Q: The target is the FF domain of Rho GTPase-activating protein 190 from Drosophila melanogaster.

Target: YQESAKSRKELLDTRSEAVTRLIRNQITDYHVLWSQGSKMLSQYREWNEFLNIFGHEAGQKLFRRHMKK

Starting nanobody, numbered sequentially: EVQLVESGGGLVQPGGSLRLSCAASGFDFDEYTMSWVRQAPGKGLEWIGRIGIFGSKYYNPSLESLVTISRDNSKNTLYLQMNSLRAEDTATYYCARNEPVYSGGTYHYYMDVWGQGTTVTVSS

Backbone model:
């Protein structure tokens, strides 16, 4: 099933989910600081686009959620 | 092994209520958007709605007044609450895991894992 139109809320949900998987796959050391993690993730288009659309605070929230595991 | 198992189906009277459960295992449940879909006898699939990883809910407009989707990430369980049930709500109800797929310059959800379904019969 695919949706043909998206609100900003739906876009946030979809992209947040994709970024969450990116972080899980690339950040396997739970001692990594935000400054180090964001530098590591900056090589990925999906991360950079997420930050451009939703801001660094939104990205940091997803990173912190991963690090709590 | 990635698995979804629905339960809670059965026979219910018109006007009644029912809550279905979907138990997830073999993957990080809290990282996936989840959907409910139903199929009435002899009919095609009908999407009911989905719930995102932060709890945002989206419903088929024709069903929104009848259903509520929720999730409990601590129990790896998705729920469908159905109220004021009618004979036309008789169907097999499936839960499905959604995967965001990049296509056409944006992300779309694709339902990649399905449960076996649980059958709801609304007797008149």
């Amino acid at each position: 099933y695919q949706e043909s139109a998206k609100s900003r809320k739906e876009l946030l949900d979809t992209r947040s989910e994709a970024v969450t998987r990116l972080i899980r796959n690339q950040i396997t050391d739970y001692h990594v600081l935000w400054s180090q993690g964001s530098k590591m993730l900056s090589q990925y288009r999906e991360w950079n686009e997420f930050l451009n659309i939703f801001g660094h605070e939104a990205g940091q929230k997803l990173f912190r959620r991963h690090m709590k595991k | 092994e990635v698995q979804l198992v629905e339960s809670g189906g059965g026979l219910v009277q018109p006007g009644g209520s029912l809550r279905l459960s979907c138990a997830a295992s073999g993957f990080d449940f809290d990282e996936y958007t989840m959907s409910w879909v139903r199929q009435a006898p002899g009919k095609g699939l009908e999407w009911i709605g989905r719930i995102g990883i932060f709890g945002s809910k989206y419903y088929n407009p024709s069903l929104e007044s009848l259903v509520t989707i929720s999730r409990d990430n601590s129990k790896n369980t998705l729920y469908l609450q159905m109220n004021s049930l009618r004979a036309e709500d008789t169907a097999t109800y499936y839960c499905a895991r959604n995967e965001p797929v990049y296509s056409g310059g944006t992300y779309h959800y694709y339902m990649d894992v399905w449960g076996q379904g649980t059958t709801v019969t609304v007797s008149s």

All structures and outcomes here are computed predictions, not measurements.

Would F54->L + P100->L make the binder better?

A: Probably, yes, and this mutant becomes the reference. In CDR3, L100 keeps proline's contacts with target E17 and A18 and also reaches T14, so it may cover that helical surface better. In CDR2, L54 rests against target L62, as phenylalanine does. Binder I53 gains target T20, while binder Y107 loses target E46. Neither mutation can take sole credit.

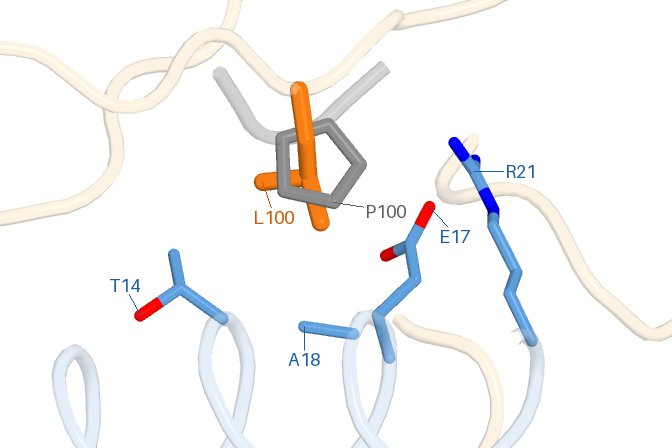
P100->L, with the old side chain gray, the new one orange, and target T14, E17, A18 and R21 blue. Each close-up shows one of several predicted models, with close polar atoms joined by dashes; some don't hold up in repeat predictions, and the text doesn't count them.

Q: In the model, does E31->S + L54->H + E99->K tighten or loosen the complex?

A: It loosens the modelled complex, so the reference stands. In CDR1, S31 keeps a backbone hydrogen bond to target R21 but loses glutamate's salt bridges to R24 and K69. In CDR3, K99 loses the bridge to target R21. H54 trades target L62 for a hydrogen bond to R65. Removing acids beside this basic patch is a plausible cost.

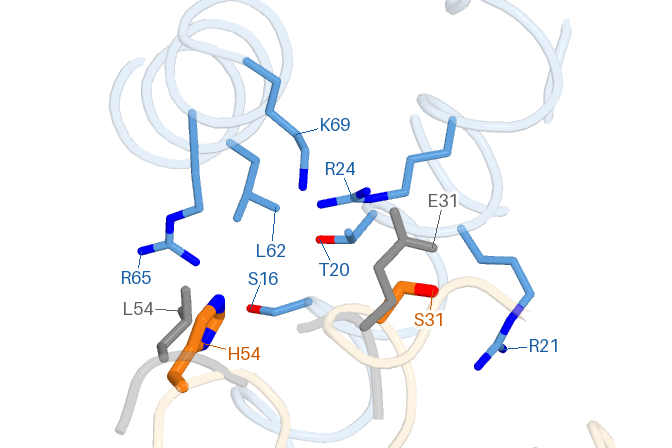
E31->S + L54->H, with target R21, R24, L62, R65 and K69.

Q: Does D28->E + Y32->Q disrupt association with the target?

A: No, predicted association is about the same, and the reference stays. Both CDR1 positions keep their partners. E28 lies against target R24 instead of forming a salt bridge, and Q32 replaces tyrosine's packing against target R21 with a hydrogen bond.

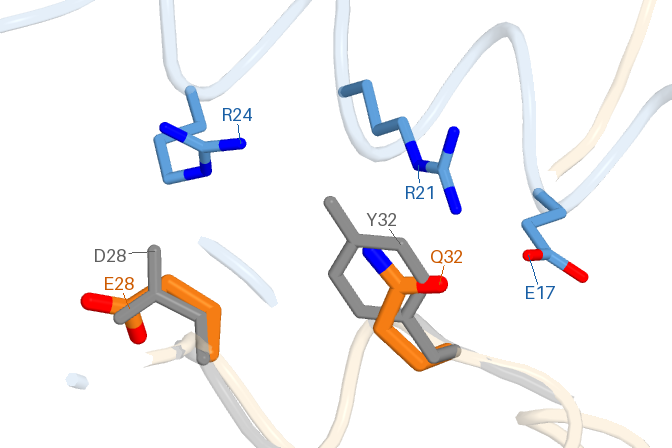
D28->E + Y32->Q, with target E17, R21 and R24.

Q: Would G105->Y + Y107->S improve the binder?

A: Probably not; it looks worse and is dropped. In CDR3, Y107 covers target T14, R15 and A18, whereas serine only grazes T14. G105 brushes target R15, but Y105 finds no lasting partner. The added ring apparently cannot replace the lost one.

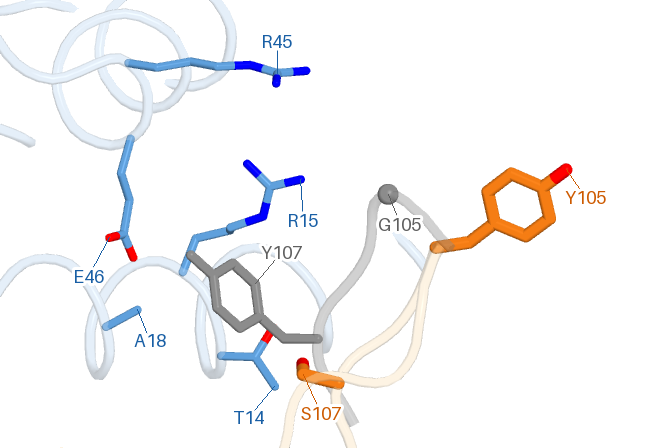
G105->Y + Y107->S, with target T14, R15, A18, R45 and E46.

Q: Does Y58->K + E99->L + Y109->F tighten or loosen the modelled complex?

A: It is predicted to tighten it, giving a new reference. Yet all three positions lose contacts. In CDR2, Y58 hydrogen-bonds to target K9, E10 and D13, while K58 only skims E10. In CDR3, L99 gives up the salt bridge to target R21, and F109 the hydrogen bond to target E17.

Elsewhere, binder I53 gains a backbone hydrogen bond to target D13 and contact with S16, and binder L54 reaches target L12. Perhaps CDR2 settles better against the helix, though no single mutation is shown to cause this.

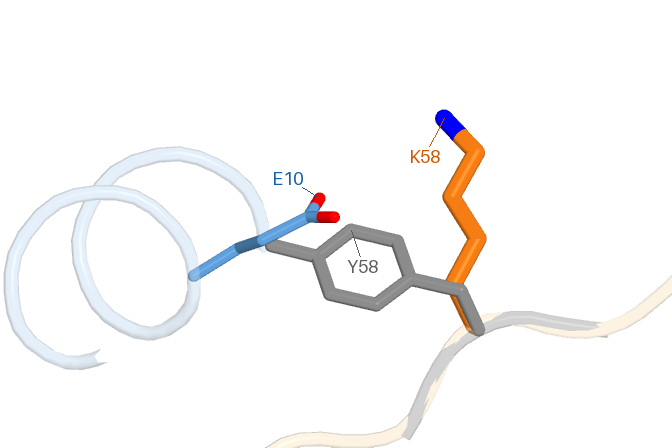
Y58->K and target E10, with the old binder overlaid on the new pose.

Q: Does G52->L + S103->A disrupt association?

A: Yes, predicted association suffers, so neither is kept. In CDR2, L52 presses against target D13, which glycine hardly reaches, and binder L54 loses target L12. CDR3 position 103 has no stable contact either way. A greasy side chain beside a carboxylate may be the problem.

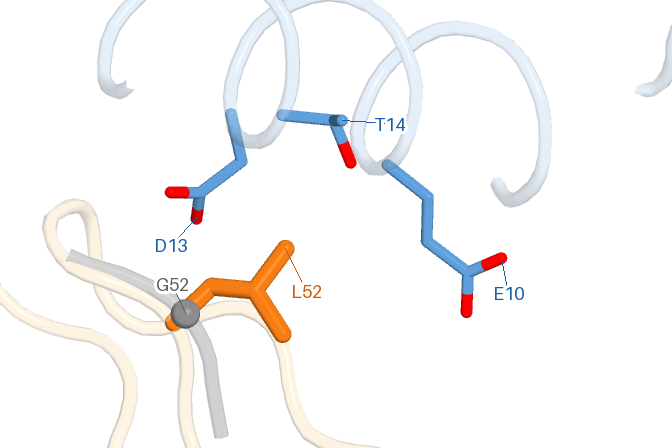
G52->L, with target E10, D13 and T14.

Q: Would G52->K + S103->A + D112->A make a better binder?

A: Probably not; it looks far worse, and the reference holds. The mutant cannot be placed reliably on the target, so its contacts offer no explanation. In the reference, binder G52 sits just beside target D13, while CDR3 residues S103 and D112 make no lasting target contact.

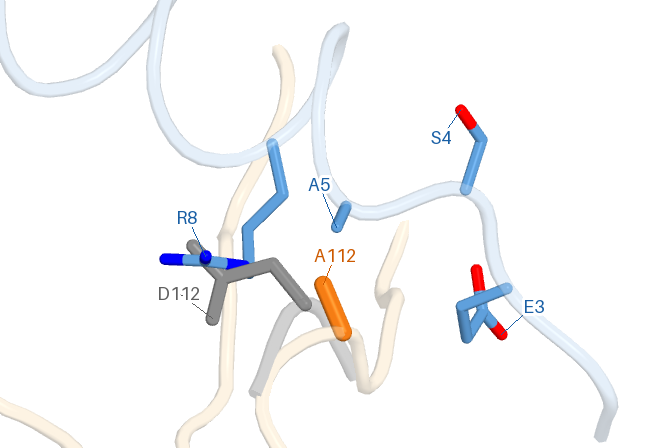
D112->A and target E3, S4, A5 and R8, with the old binder overlaid on the new pose.

Q: Is the computed complex tighter or looser with G55->D + K58->N + F109->Y?

A: The computed complex is much looser, and the mutant is discarded. In CDR2, G55 makes a backbone hydrogen bond to target D13 that D55 loses. Aspartate may be repelled there, or may distort a turn that suits glycine. Binder N58 and Y109 replace glancing contacts with hydrogen bonds to target D13, and Y109 also bonds to target E17, apparently without compensating. Binder E31 also loses its backbone bond to target R21.

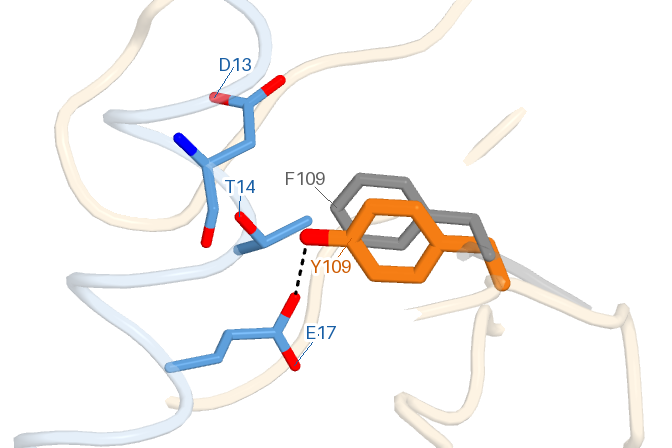
F109->Y and target D13, T14 and E17, with the old binder overlaid on the new pose.

Q: Does E31->L + I53->L + K58->Y interfere with association?

A: Yes, severely in the prediction, so the reference is unchanged. No trustworthy arrangement emerges, leaving the cause uncertain. Leucine cannot keep binder E31's salt bridges to target R21, R24 and K69. The mutant also alters binder I53, which nestles against target S16 and E17, and restores tyrosine at 58, near target E10.

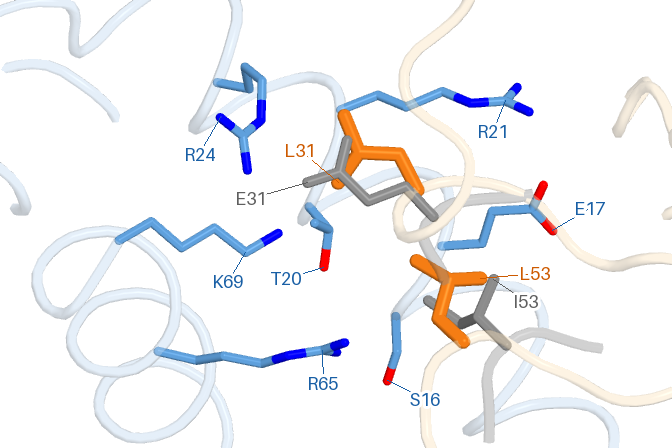
E31->L + I53->L, with target S16, E17, R21, R24 and K69.

Q: Would L99->E + S103->A + T106->R make the binder better?

A: Probably not; it looks about unchanged and is not carried forward. E99 regains its salt bridge to target R21, but binder D28 and D30 lose theirs to target R24 and K69, respectively. These shifts may cancel. CDR3 positions 103 and 106 have no consistent target partner before or after.

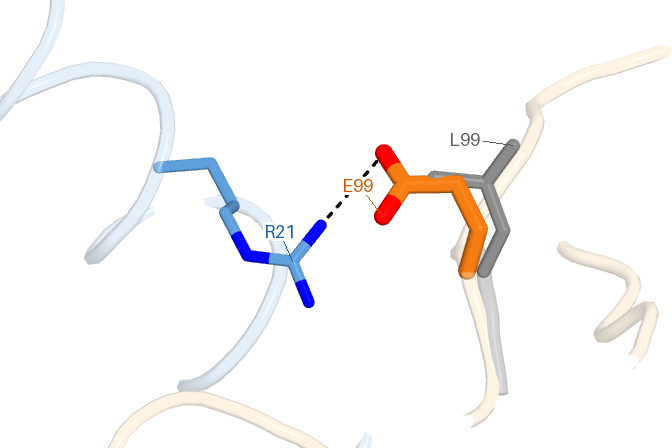
L99->E, with target R21.

Q: Does T33->R + I53->H + L100->K tighten or loosen the modelled complex?

A: It loosens it greatly in the model, and the reference stays. In the reference, binder T33 in CDR1 hydrogen-bonds to target E17, and binder I53 and L100 lie against that same glutamate. Larger side chains may not fit around it, but the mutant's placement is too uncertain to tell.

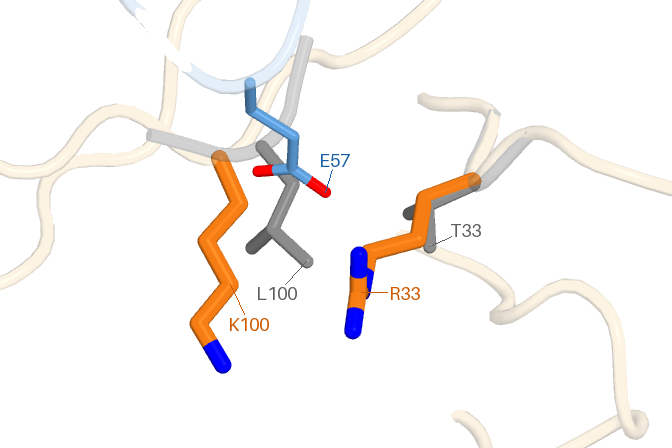
T33->R + L100->K and target E57, with the old binder overlaid on the new pose.

Q: Does L54->F + K58->Y disrupt association?

A: Yes, predicted association is far weaker, so both reversions are rejected. Y58 recovers its hydrogen bonds to target K9, E10 and D13. However, F54 leaves target L12 and D13 for L62 and R65, and binder positions 53 and 54 lose their backbone bonds to target D13. This suggests that the seating of CDR2 matters more than tyrosine's contacts.

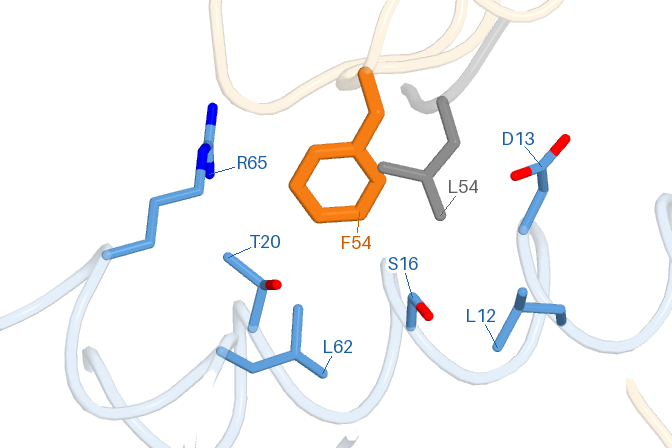
L54->F, with target L12, D13, S16, L62 and R65.

Q: Would Y32->V + T33->K + Y102->D improve the binder?

A: Probably not; it looks far worse and is set aside. K33 swaps threonine's hydrogen bonds to target E17 for salt bridges to E10, D13 and E17. But V32 loses tyrosine's contact with target R21. In CDR3, Y102 leans on target R45, whereas D102 sits near target E46. Lost aromatic packing and like-charge repulsion may outweigh the new bridges.

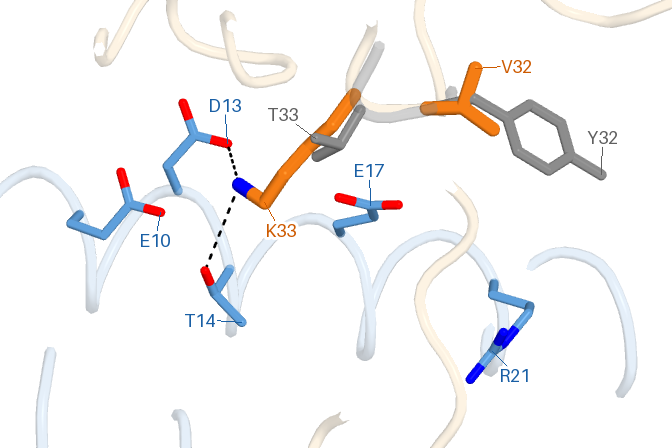
Y32->V + T33->K, with target E10, D13, T14, E17 and R21.

Q: In the model, does D28->E + G52->Q + K57->T tighten or loosen the complex?

A: It tightens the modelled complex and becomes the reference. Where glycine only brushes target D13, Q52 rests against it and hydrogen-bonds to target T14. A neutral amide may suit this polar spot better than leucine or lysine, although none is tested alone. E28 again exchanges its salt bridge to target R24 for packing, and CDR2 position 57 makes no lasting contact as either residue.

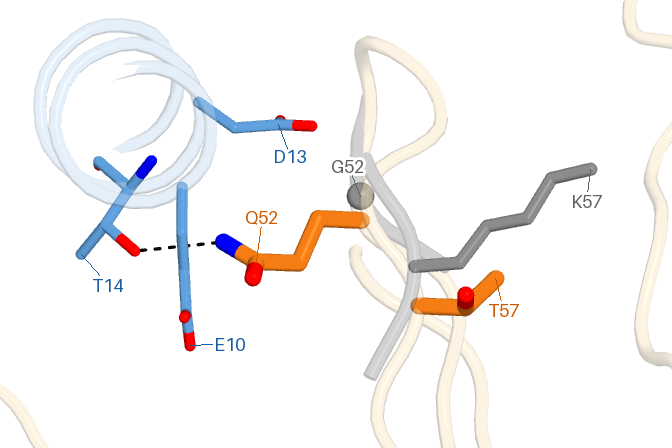
G52->Q + K57->T, with target E10, D13 and T14.

Q: Which design is best overall?

A: That mutant, which carries D28->E + G52->Q + F54->L + K57->T + Y58->K + E99->L + P100->L + Y109->F. It is predicted to be far better than the start, with moderate confidence in its interface.

Its sequence: EVQLVESGGGLVQPGGSLRLSCAASGFEFDEYTMSWVRQAPGKGLEWIGRIQILGSTKYNPSLESLVTISRDNSKNTLYLQMNSLRAEDTATYYCARNLLVYSGGTYHFYMDVWGQGTTVTVSS

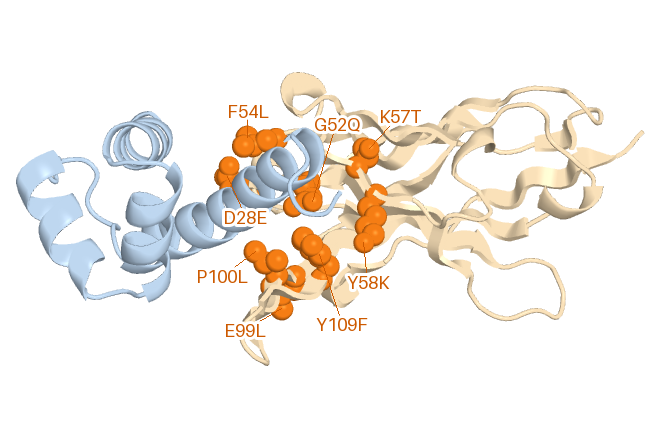
The final complex, with the target pale blue, the binder pale orange, and side chains that differ from the start as orange spheres.

Q: What does this target want from a binder?

A: The predictions favor acids at binder positions 30 and 31, facing the target's basic R21, R24, R65 and K69. They favor a small hydrogen-bonding residue, binder T33, at target E17. In CDR2, they favor a neutral amide at 52, aliphatic I53 and L54, and glycine at 55, with the backbone from 53 to 56 bonding to target D13 and binder R50 pairing with target E10. Binder L100 and Y107 cover the helix around target T14 and A18, while the rings of binder Y32 and Y102 meet target R21 and R45.

The predictions disfavor mutants that remove the binder's acid at 31 or ring at 107, put long basic side chains at 33, add aspartate at 55 or 102, or restore F54 and Y58 together. Because the mutations come in groups, each preference is an inference. Extra salt bridges and hydrogen bonds do not reliably improve predicted binding, especially when CDR2 loses its backbone hold on target D13.